Student: The target is 3-hydroxyacyl-CoA dehydrogenase from Bacteroidota, and the binder is a 63-residue minibinder.
Target sequence: MNIAAKGQPNQIEELRALISNHPILPFKINEIDSYDIIFDLDFDDTPEQIQHYIDLKGKLIVVGAVKVQLEEILAEVGTMPSSTIIGMNALPTFINRSLMECCALNEYDVAIANEKLKAIGIETRFVASRVGLVTPRIVCMIINEAYFTVQEGTASREDIDLGMKLGTAYPKGPFEWSQEIGLEHVYETLEALYQDTKDERYKICPLLKTEYLKGFISPAP
Starting binder sequence: MSTEELLDEIIEALEKIKEIDEDIYKALLIIFKGLVEKLKDMDDEDAKEFLKAQIKFFKGFLH

Predicted starting complex, target first:
């Protein structure tokens, strides 16, 4: 079984740790037909990659689909895939987990993906195919509210992170977690949630936005 | 305010949050249980200041 992955180094590292008993090949477009399972972990940032997968046959393609809705991407293509394509939460920190949060177009794809992923040691949980899925929506909302609280000046980041280090599932507070995810991913997930729902609960904290924007400003030489 | 009164404010917020967004409520309940455990290691004055810092965070989900 040939498994290939595309993504940022930290995403690839998490996947290798999750399925340490299976070699993971670097993704190469000229070798795409040789792969049985393809992980496109940064698909959220490059959804045009769908064009490479749509006509493949007999494969499982697992794409990061937090900031984009899988149905929207496929509707723009206009044809059903010839392989099984599913979405996952591939944001940094969420890949090397006991359950992979996934979404699919239909029950047939759920059944195929669950069987193939279990064969390589991945347990899955399928959720509704929506922008933000379940866990990224919750985590980004918590981080956003932590930014609102600090912006008002009533608590420090350290106080919030200390108070929010809860449970065995996530030992760090929202500000530490946002740095490990990457603040740009938190910002972009909240923006995608707002655009998808128009729900004011996803309006981005001005302090969070300011810090996101500063990430694009190079230090003076 | 007493430590108990401050905890009651968070509990009231959580009950309202549950009616708005059950997924957020479940996550915040885990956070709240951890906060209560941390209070066991604090004297009363430290516990009050710690809780005051957290109340705004919890109430923030109610706008």
């Amino acid at each position: 079984m040939n498994i290939a992955a595309k993504g940022q180094p930290n995403q690839i590292e998490e996947l290798r740790a999750l399925i340490s008993n299976h070699p993971i090949l670097p993704f190469k477009i000229n070798e795409i037909d040789s792969y049985d399972i393809i992980f496109d972990l940064d698909f959220d940032d490059t959804p045009e990659q769908i064009q490479h997968y749509i006509d493949l046959k007999g494969k499982l393609i697992v794409v990061g689909a937090v900031k984009v809705q899988l149905e929207e991407i496929l509707a723009e293509v206009g044809t059903m895939p010839s392989s099984t394509i599913i979405g996952m939460n591939a944001l940094p920190t969420f890949i090397n987990r006991s359950l992979m949060e996934c979404c699919a177009l239909n029950e047939y794809d759920v059944a195929i993906a669950n069987e193939k992923l279990k064969a390589i040691g991945i347990e899955t949980r399928f959720v509704a195919s929506r922008v933000g899925l379940v866990t990224p929506r919750i985590v980004c909302m918590i981080i956003n509210e932590a930014y609102f609280t600090v912006q008002e000046g009533t608590a420090s980041r350290e106080d919030i992170d200390l108070g929010m280090k809860l449970g065995t599932a996530y030992p760090k507070g929202p500000f530490e977690w946002s740095q490990e995810i990457g603040l740009e991913h938190v910002y972009e997930t909240l923006e995608a949630l707002y655009q998808d729902t128009k729900d004011e609960r996803y309006k981005i904290c001005p302090l969070l936005k300011t810090e996101y924007l500063k990430g694009f400003i190079s230090p003076a030489p | 305010m007493s430590t108990e009164e401050l905890l009651d404010e968070i509990i009231e917020a959580l009950e309202k949050i549950k009616e708005i967004d059950e997924d957020i409520y479940k996550a915040l309940l885990i956070i709240f249980k951890g906060l209560v455990e941390k209070l066991k290691d604090m004297d009363d004055e430290d516990a009050k200041e710690f809780l005051k810092a957290q109340i705004k965070f919890f109430k923030g989900f109610l706008h």
Structures and binding outcomes alike are computed predictions of interface quality, with no laboratory evidence behind them. Round 1 takes the starting design as the parent and applies Q54F, in the binder's third helix. How does predicted affinity change?

Tutor: Predicted affinity holds about steady, so the parent stays as it is. In the parent, the side chain of Gln54 hydrogen-bonds to the backbone of the target's Asp159. Phe54 gives that up and packs against target residues Ile160, Gly163 and Met164 instead, while the binder's Lys56 loses its salt bridge to the target's Glu152. A plausible reading is that the new greasy contact roughly pays for the lost polar ones.

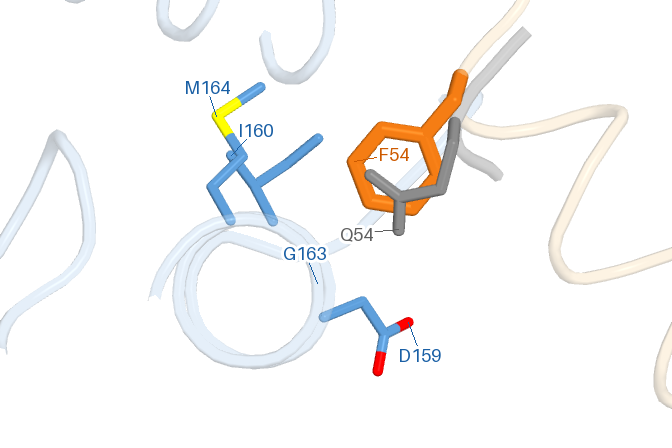
Q54F in close-up, with the old side chain gray, the new one orange, and target residues Asp159, Ile160, Gly163 and Met164 blue. These views use one predicted model apiece and draw its polar contacts as dashes; a bond that most other predictions lack is treated as absent in the text.

Student: Round 2 is I30Y, in the binder's second helix. What consequence does it have for predicted binding to the target?

Tutor: Binding is predicted to become weaker, and the parent is kept. Ile30 only grazes the target's Gly167. Tyr30 reaches more of the target, lying against Met164, Gly167 and Thr168, but the binder ends up in a different pose. Perhaps the larger side chain can't be fitted without moving the binder; the added contacts alone would not suggest a loss.

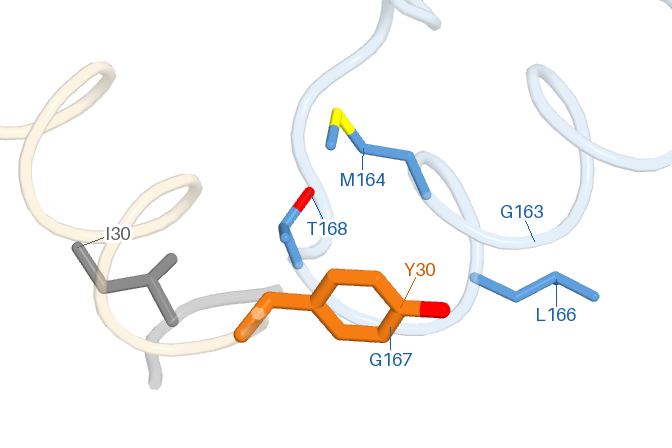
I30Y in close-up, with target residues Gly163, Met164, Leu166, Gly167 and Thr168.

Student: Round 3 is F61Y, near the end of helix 3. Does it sacrifice predicted binding strength?

Tutor: Yes, a great deal of predicted strength is sacrificed, and the mutation is dropped. Phe61 nestles against Met141, Ile142 and Glu145 on a target helix. Tyr61 keeps no lasting contact with the target, and the pose shifts. Tyrosine is phenylalanine plus a hydroxyl, so the likely problem is a polar group placed in a mostly greasy spot.

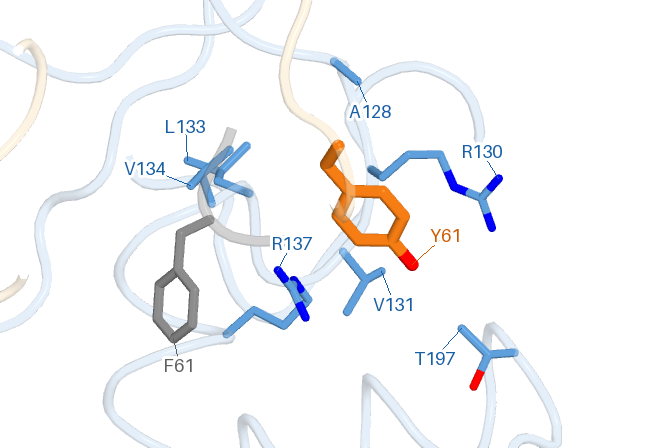
F61Y, with the old binder laid onto the new pose, near target residues including Val131, Val134, Arg137 and Thr197.

Student: Round 4 is A27F, on helix 2. Does this variant show enhanced predicted affinity over the parent?

Tutor: No, it is diminished in the prediction, so the parent is unchanged. Ala27 lightly brushes the target's Ile138 and Ile142. Phe27 makes fuller contact with Ile142, Met164 and Tyr170, yet the binder adopts a different pose. Alanine is small, so a ring here may need more room than the original arrangement allows.

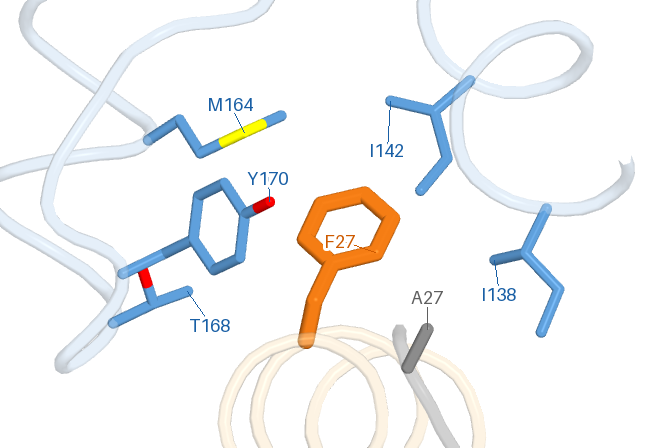
A27F in close-up, with target residues Ile138, Ile142, Met164, Thr168 and Tyr170.

Student: Quick question on round 5: does F57H, in helix 3, make the binder bind the target better in the model?

Tutor: No, it is predicted to bind worse, and Phe57 stays. Phe57 covers a broad greasy patch of the target: Ile142, Ala146 and Met164, plus Glu145 and Thr149. His57 leaves all of it and sits against the target's Arg201, hydrogen-bonding through both its backbone and its side chain, in a different pose. Histidine is more polar, so it is probably a poor stand-in on that patch.

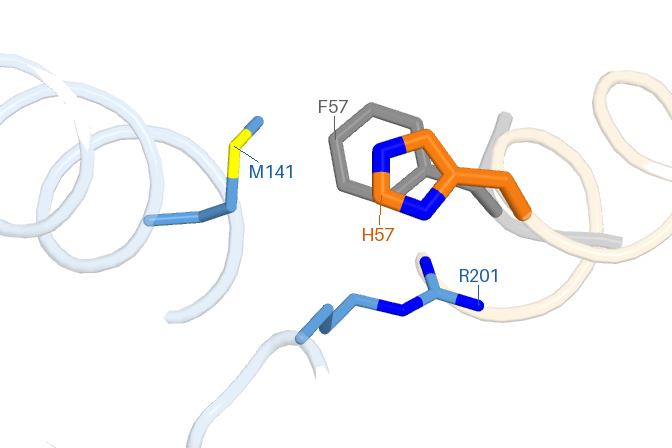
F57H, with the old binder laid onto the new pose, and target residues Met141 and Arg201.

Student: Round 6 goes back to position 30 with I30N. How does predicted affinity change?

Tutor: Predicted affinity falls steeply, and the parent carries on. Like Ile30, Asn30 has only faint contact with the target, at Gly167 and Thr168. The pose shifts, and the binder's Lys56 no longer packs on the target's Thr154. Swapping a greasy side chain for a polar one is a possible cause, but contacts this slight don't really explain so large a drop.

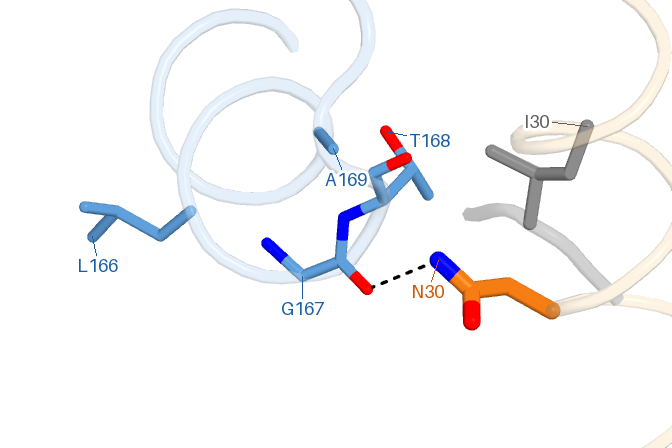
I30N in close-up, with target residues Leu166, Gly167, Thr168 and Ala169.

Student: Round 7 is F57S, at the position where histidine was tried. What consequence does it have for predicted binding?

Tutor: Binding is predicted to become weaker, and the mutation is set aside. As with histidine, the packing against Ile142, Glu145, Ala146, Thr149 and Met164 disappears, the pose changes, and residue 57 hydrogen-bonds to the target's Arg201 through backbone and side chain. Serine is small and polar, so it likely can't replace the greasy surface phenylalanine provides.

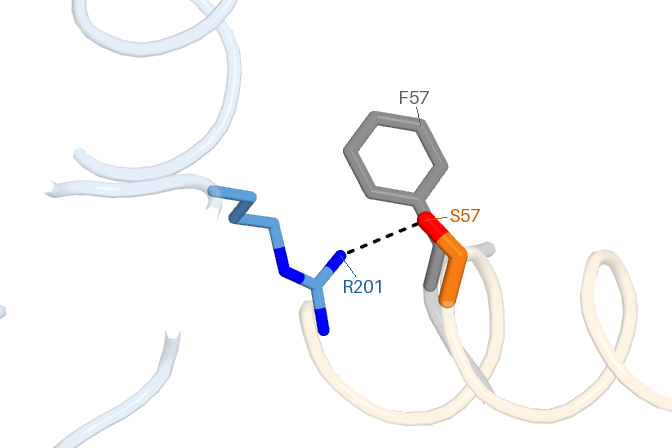
F57S, with the old binder laid onto the new pose, and target residue Arg201.

Student: Round 8 is Q54L. Does it sacrifice predicted binding strength?

Tutor: Yes, strength is sacrificed in the prediction, and Gln54 remains. Leucine can't form the side-chain hydrogen bond to the backbone of the target's Asp159, and in the new pose it finds no stable contact of its own. Phe54 also lost that bond but gained packing. Leu54 gains nothing, which may be why it does less well.

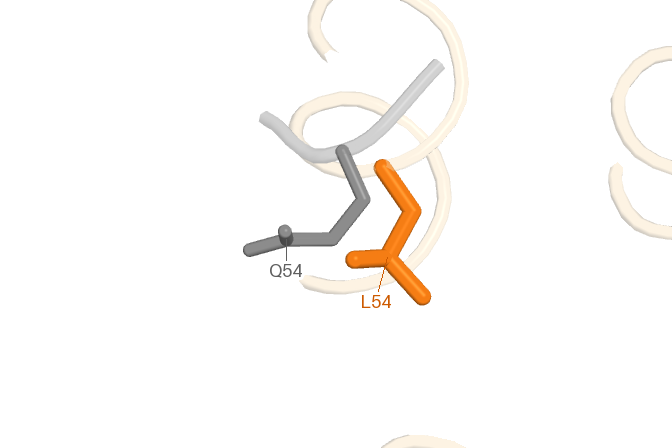
Q54L, with the old binder laid onto the new pose; no target residue is close enough to be drawn.

Student: Round 9 is K38V, toward the end of helix 2. Does the variant show enhanced predicted affinity over the parent?

Tutor: No, it is greatly diminished by the model's reckoning, and Lys38 is retained. Lys38 merely skims the target's Leu162, and with Val38 the model can't settle on a trustworthy arrangement. Valine removes a positive charge and a long side chain, but the contacts don't show why that matters so much.

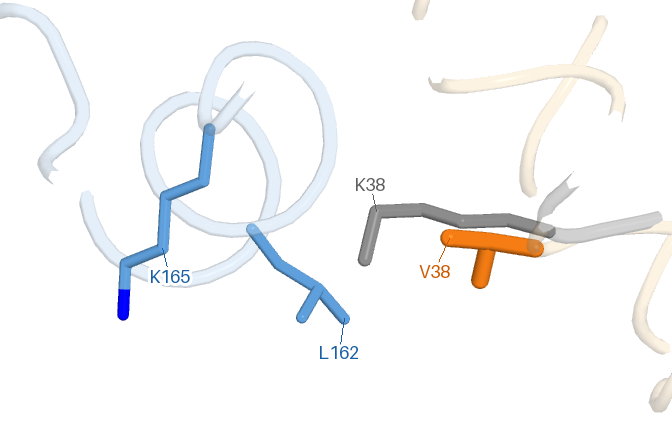
K38V, laid onto the earlier design's pose, with target residues Leu162 and Lys165.

Student: Round 10 is D21L, in the loop just before helix 2. Does it make the binder bind the target better, as predicted?

Tutor: No, it is predicted to bind far worse, so Asp21 stays. Asp21 forms salt bridges with two target arginines, Arg137 and Arg201. Leucine has no charge to offer them, and the model no longer finds a dependable pose. Losing that charge pairing is the probable reason.

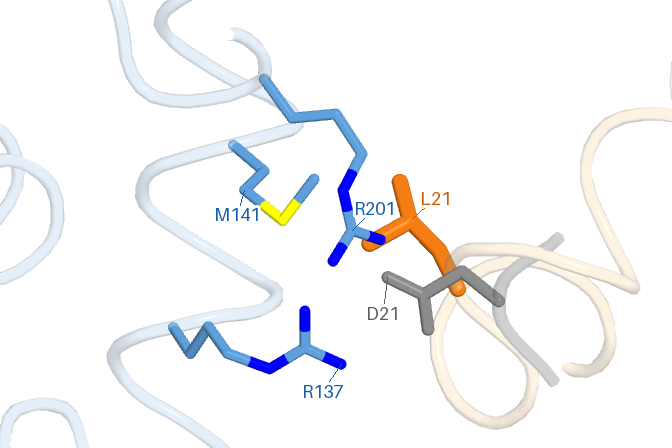
D21L, laid onto the earlier design's pose, with target residues Arg137, Met141 and Arg201.

Student: Round 11 puts an aromatic there instead, with D21Y. How does predicted affinity change?

Tutor: Predicted affinity falls sharply again, and the parent stands. Tyrosine is neutral too, so the salt bridges to the target's Arg137 and Arg201 can't form, and again no reliable pose emerges. This fits the idea that the position needs a negative charge.

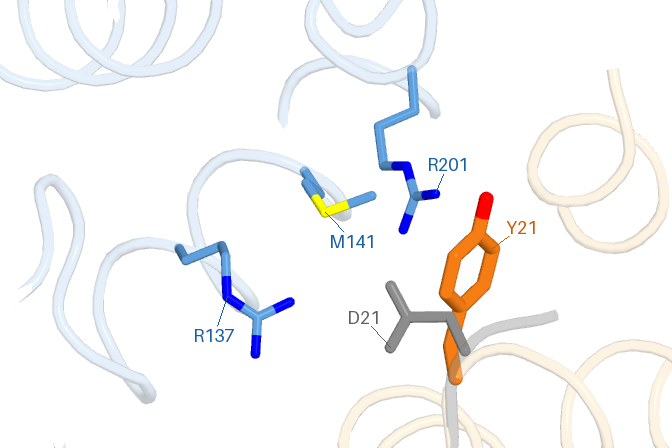
D21Y in close-up, with target residues Arg137, Met141 and Arg201.

Student: Round 12 is G60H, in helix 3. What consequence does it have for predicted binding to the target?

Tutor: Binding is predicted to become much weaker, and Gly60 is kept. Gly60 has just a passing contact with the target's Glu145. His60 packs against Phe148, Thr149 and Glu152 and hydrogen-bonds to Glu152, while the binder's Lys56 loses its own salt bridge to Glu152. That lost bridge may contribute, but the contacts don't fully account for the size of the fall.

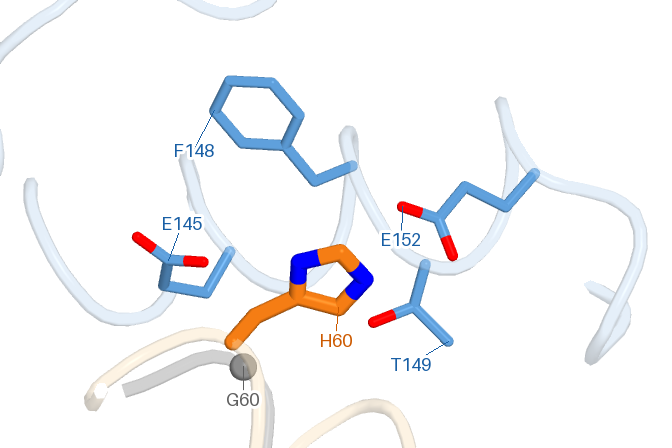
G60H in close-up, with target residues Glu145, Phe148, Thr149 and Glu152.

Student: Round 13 is I24L, near the start of helix 2. Does it sacrifice predicted binding strength?

Tutor: No, strength is predicted to improve, and I24L joins the parent. Ile24 packs on the target's Ile138 and Met141; Leu24 mainly keeps Ile138. Nearby, the binder's Asp23 gains contact with Val134 and Leu28 with Ile142, though Asp23 loses its salt bridge to Arg137 and Lys56 its packing on Thr154. Leucine is as greasy as isoleucine but branched differently, so a better fit is a reasonable guess.

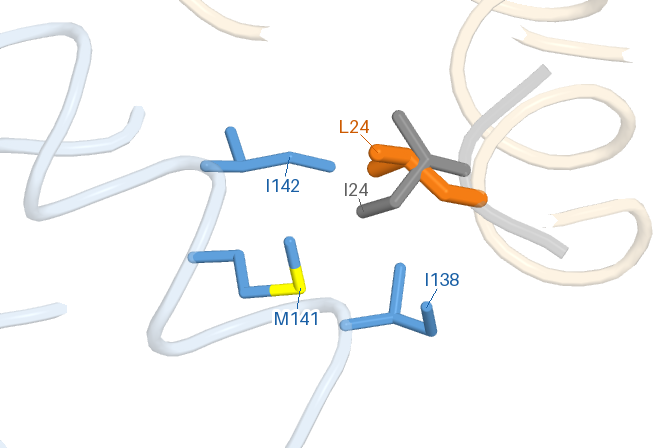
I24L in close-up, with target residues Ile138, Met141 and Ile142.

Student: Round 14 adds A53I, in helix 3, to the parent with I24L. Does the variant show enhanced predicted affinity?

Tutor: Yes, it is enhanced in the prediction, and the parent now carries I24L + A53I. Ala53 sits at the fringe of the target's Thr149, Thr154 and Ala155. Ile53 packs properly on Ala155, and the binder's Lys56 packs on Thr154 again, while Leu35 loses its contact with Gly163. The larger greasy side chain probably fills space that alanine left open.

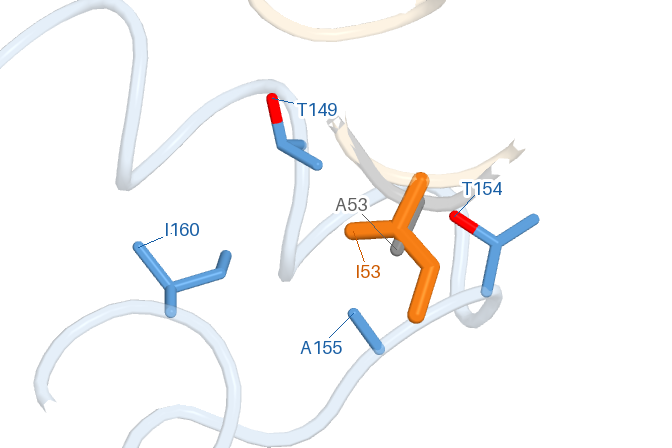
A53I in close-up, with target residues Thr149, Thr154, Ala155 and Ile160.

Student: Round 15 returns to position 24 with L24W. Does it make the binder bind the target better in the model?

Tutor: No, it is predicted to bind far worse, and Leu24 stays. In this parent, Leu24 packs on the target's Ile138 and Met141. Trp24 keeps both and adds Arg201 and Tyr202, and the binder's Ile20 also meets Arg201, but Leu28 loses Ile142. More contact, then, yet a worse prediction; tryptophan's bulk may strain the fit, though the contacts don't prove it.

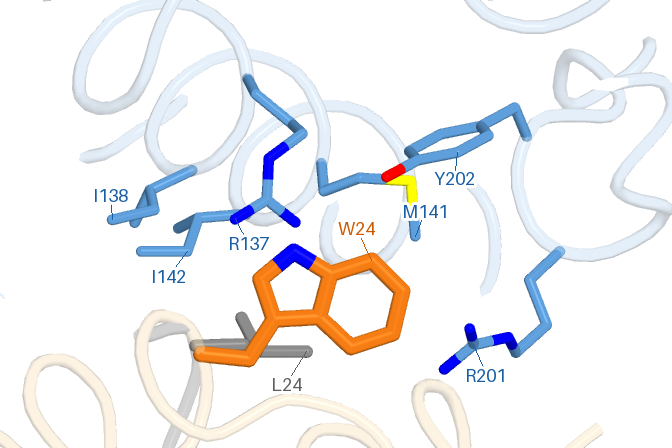
L24W in close-up, with target residues Arg137, Ile138, Met141, Ile142, Arg201 and Tyr202.

Student: Round 16 is D23Q, right beside it. How does predicted affinity change?

Tutor: Predicted affinity drops heavily, and Asp23 is kept. Asp23 lies against the target's Val134 and Ile138, close to Arg137. Glutamine is similar in polarity but uncharged, and the model loses confidence in where the binder sits. The missing negative charge near an arginine is a likely factor.

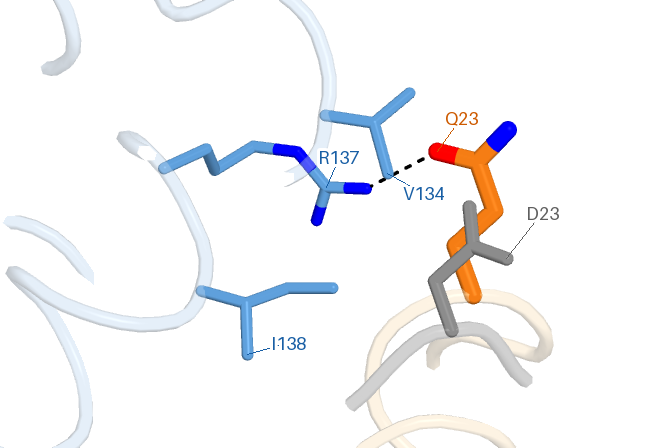
D23Q in close-up, with target residues Val134, Arg137 and Ile138.

Student: Round 17 tries D21Y again, now on the parent with I24L + A53I. What consequence does it have for predicted binding?

Tutor: Binding is again predicted to become far weaker, and the parent is unchanged. This time Tyr21 does make contacts, with the target's Arg137, Ile138 and Met141. The salt bridges to Arg137 and Arg201 are still gone, and packing apparently doesn't make up for them.

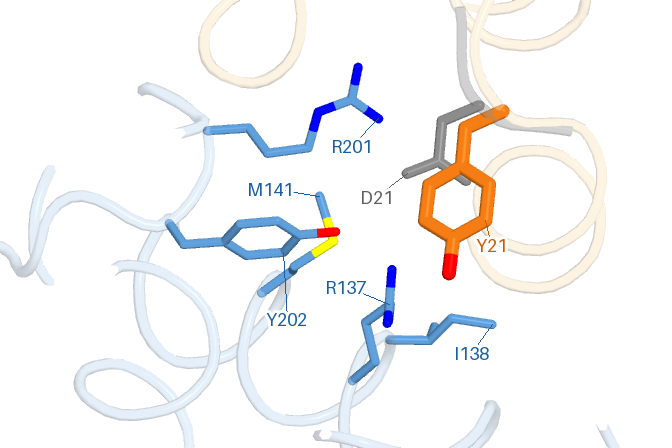
D21Y on the updated parent, with target residues Arg137, Ile138, Met141, Arg201 and Tyr202.

Student: Which design is the overall best, then?

Tutor: The one carrying I24L + A53I, predicted to be far better than the starting design.
Final binder sequence: MSTEELLDEIIEALEKIKEIDEDLYKALLIIFKGLVEKLKDMDDEDAKEFLKIQIKFFKGFLH

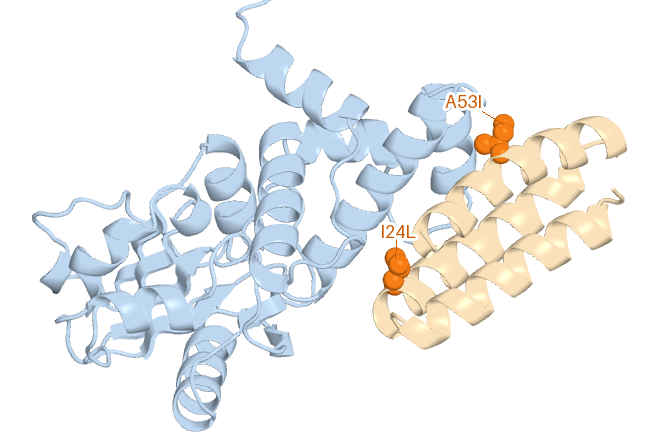
The whole final complex, target pale blue and binder pale orange, with the side chains that differ from the start as orange spheres.

Student: So what does this target want from a binder?

Tutor: The predictions favor negative charge facing the target's Arg137 and Arg201. Asp21 fails when replaced by leucine or tyrosine, and Asp23 when replaced by glutamine. Beside them, position 24 favors a mid-sized greasy side chain: leucine over isoleucine, with tryptophan far behind.

On helix 3, phenylalanine is favored at 57 and 61, against the target's Ile142 and its neighbors. Histidine and serine do worse at 57, and even one added hydroxyl does at 61. Position 53 gains from isoleucine over alanine. Position 54 accepts glutamine or phenylalanine about equally, but not leucine.

Some positions are best left alone, for less certain reasons: Ala27, Ile30, Lys38 and Gly60 all lose out to every replacement tried. Be wary, too, of counting contacts: I30Y, A27F, G60H and L24W all reach more of the target, and all are predicted to bind worse.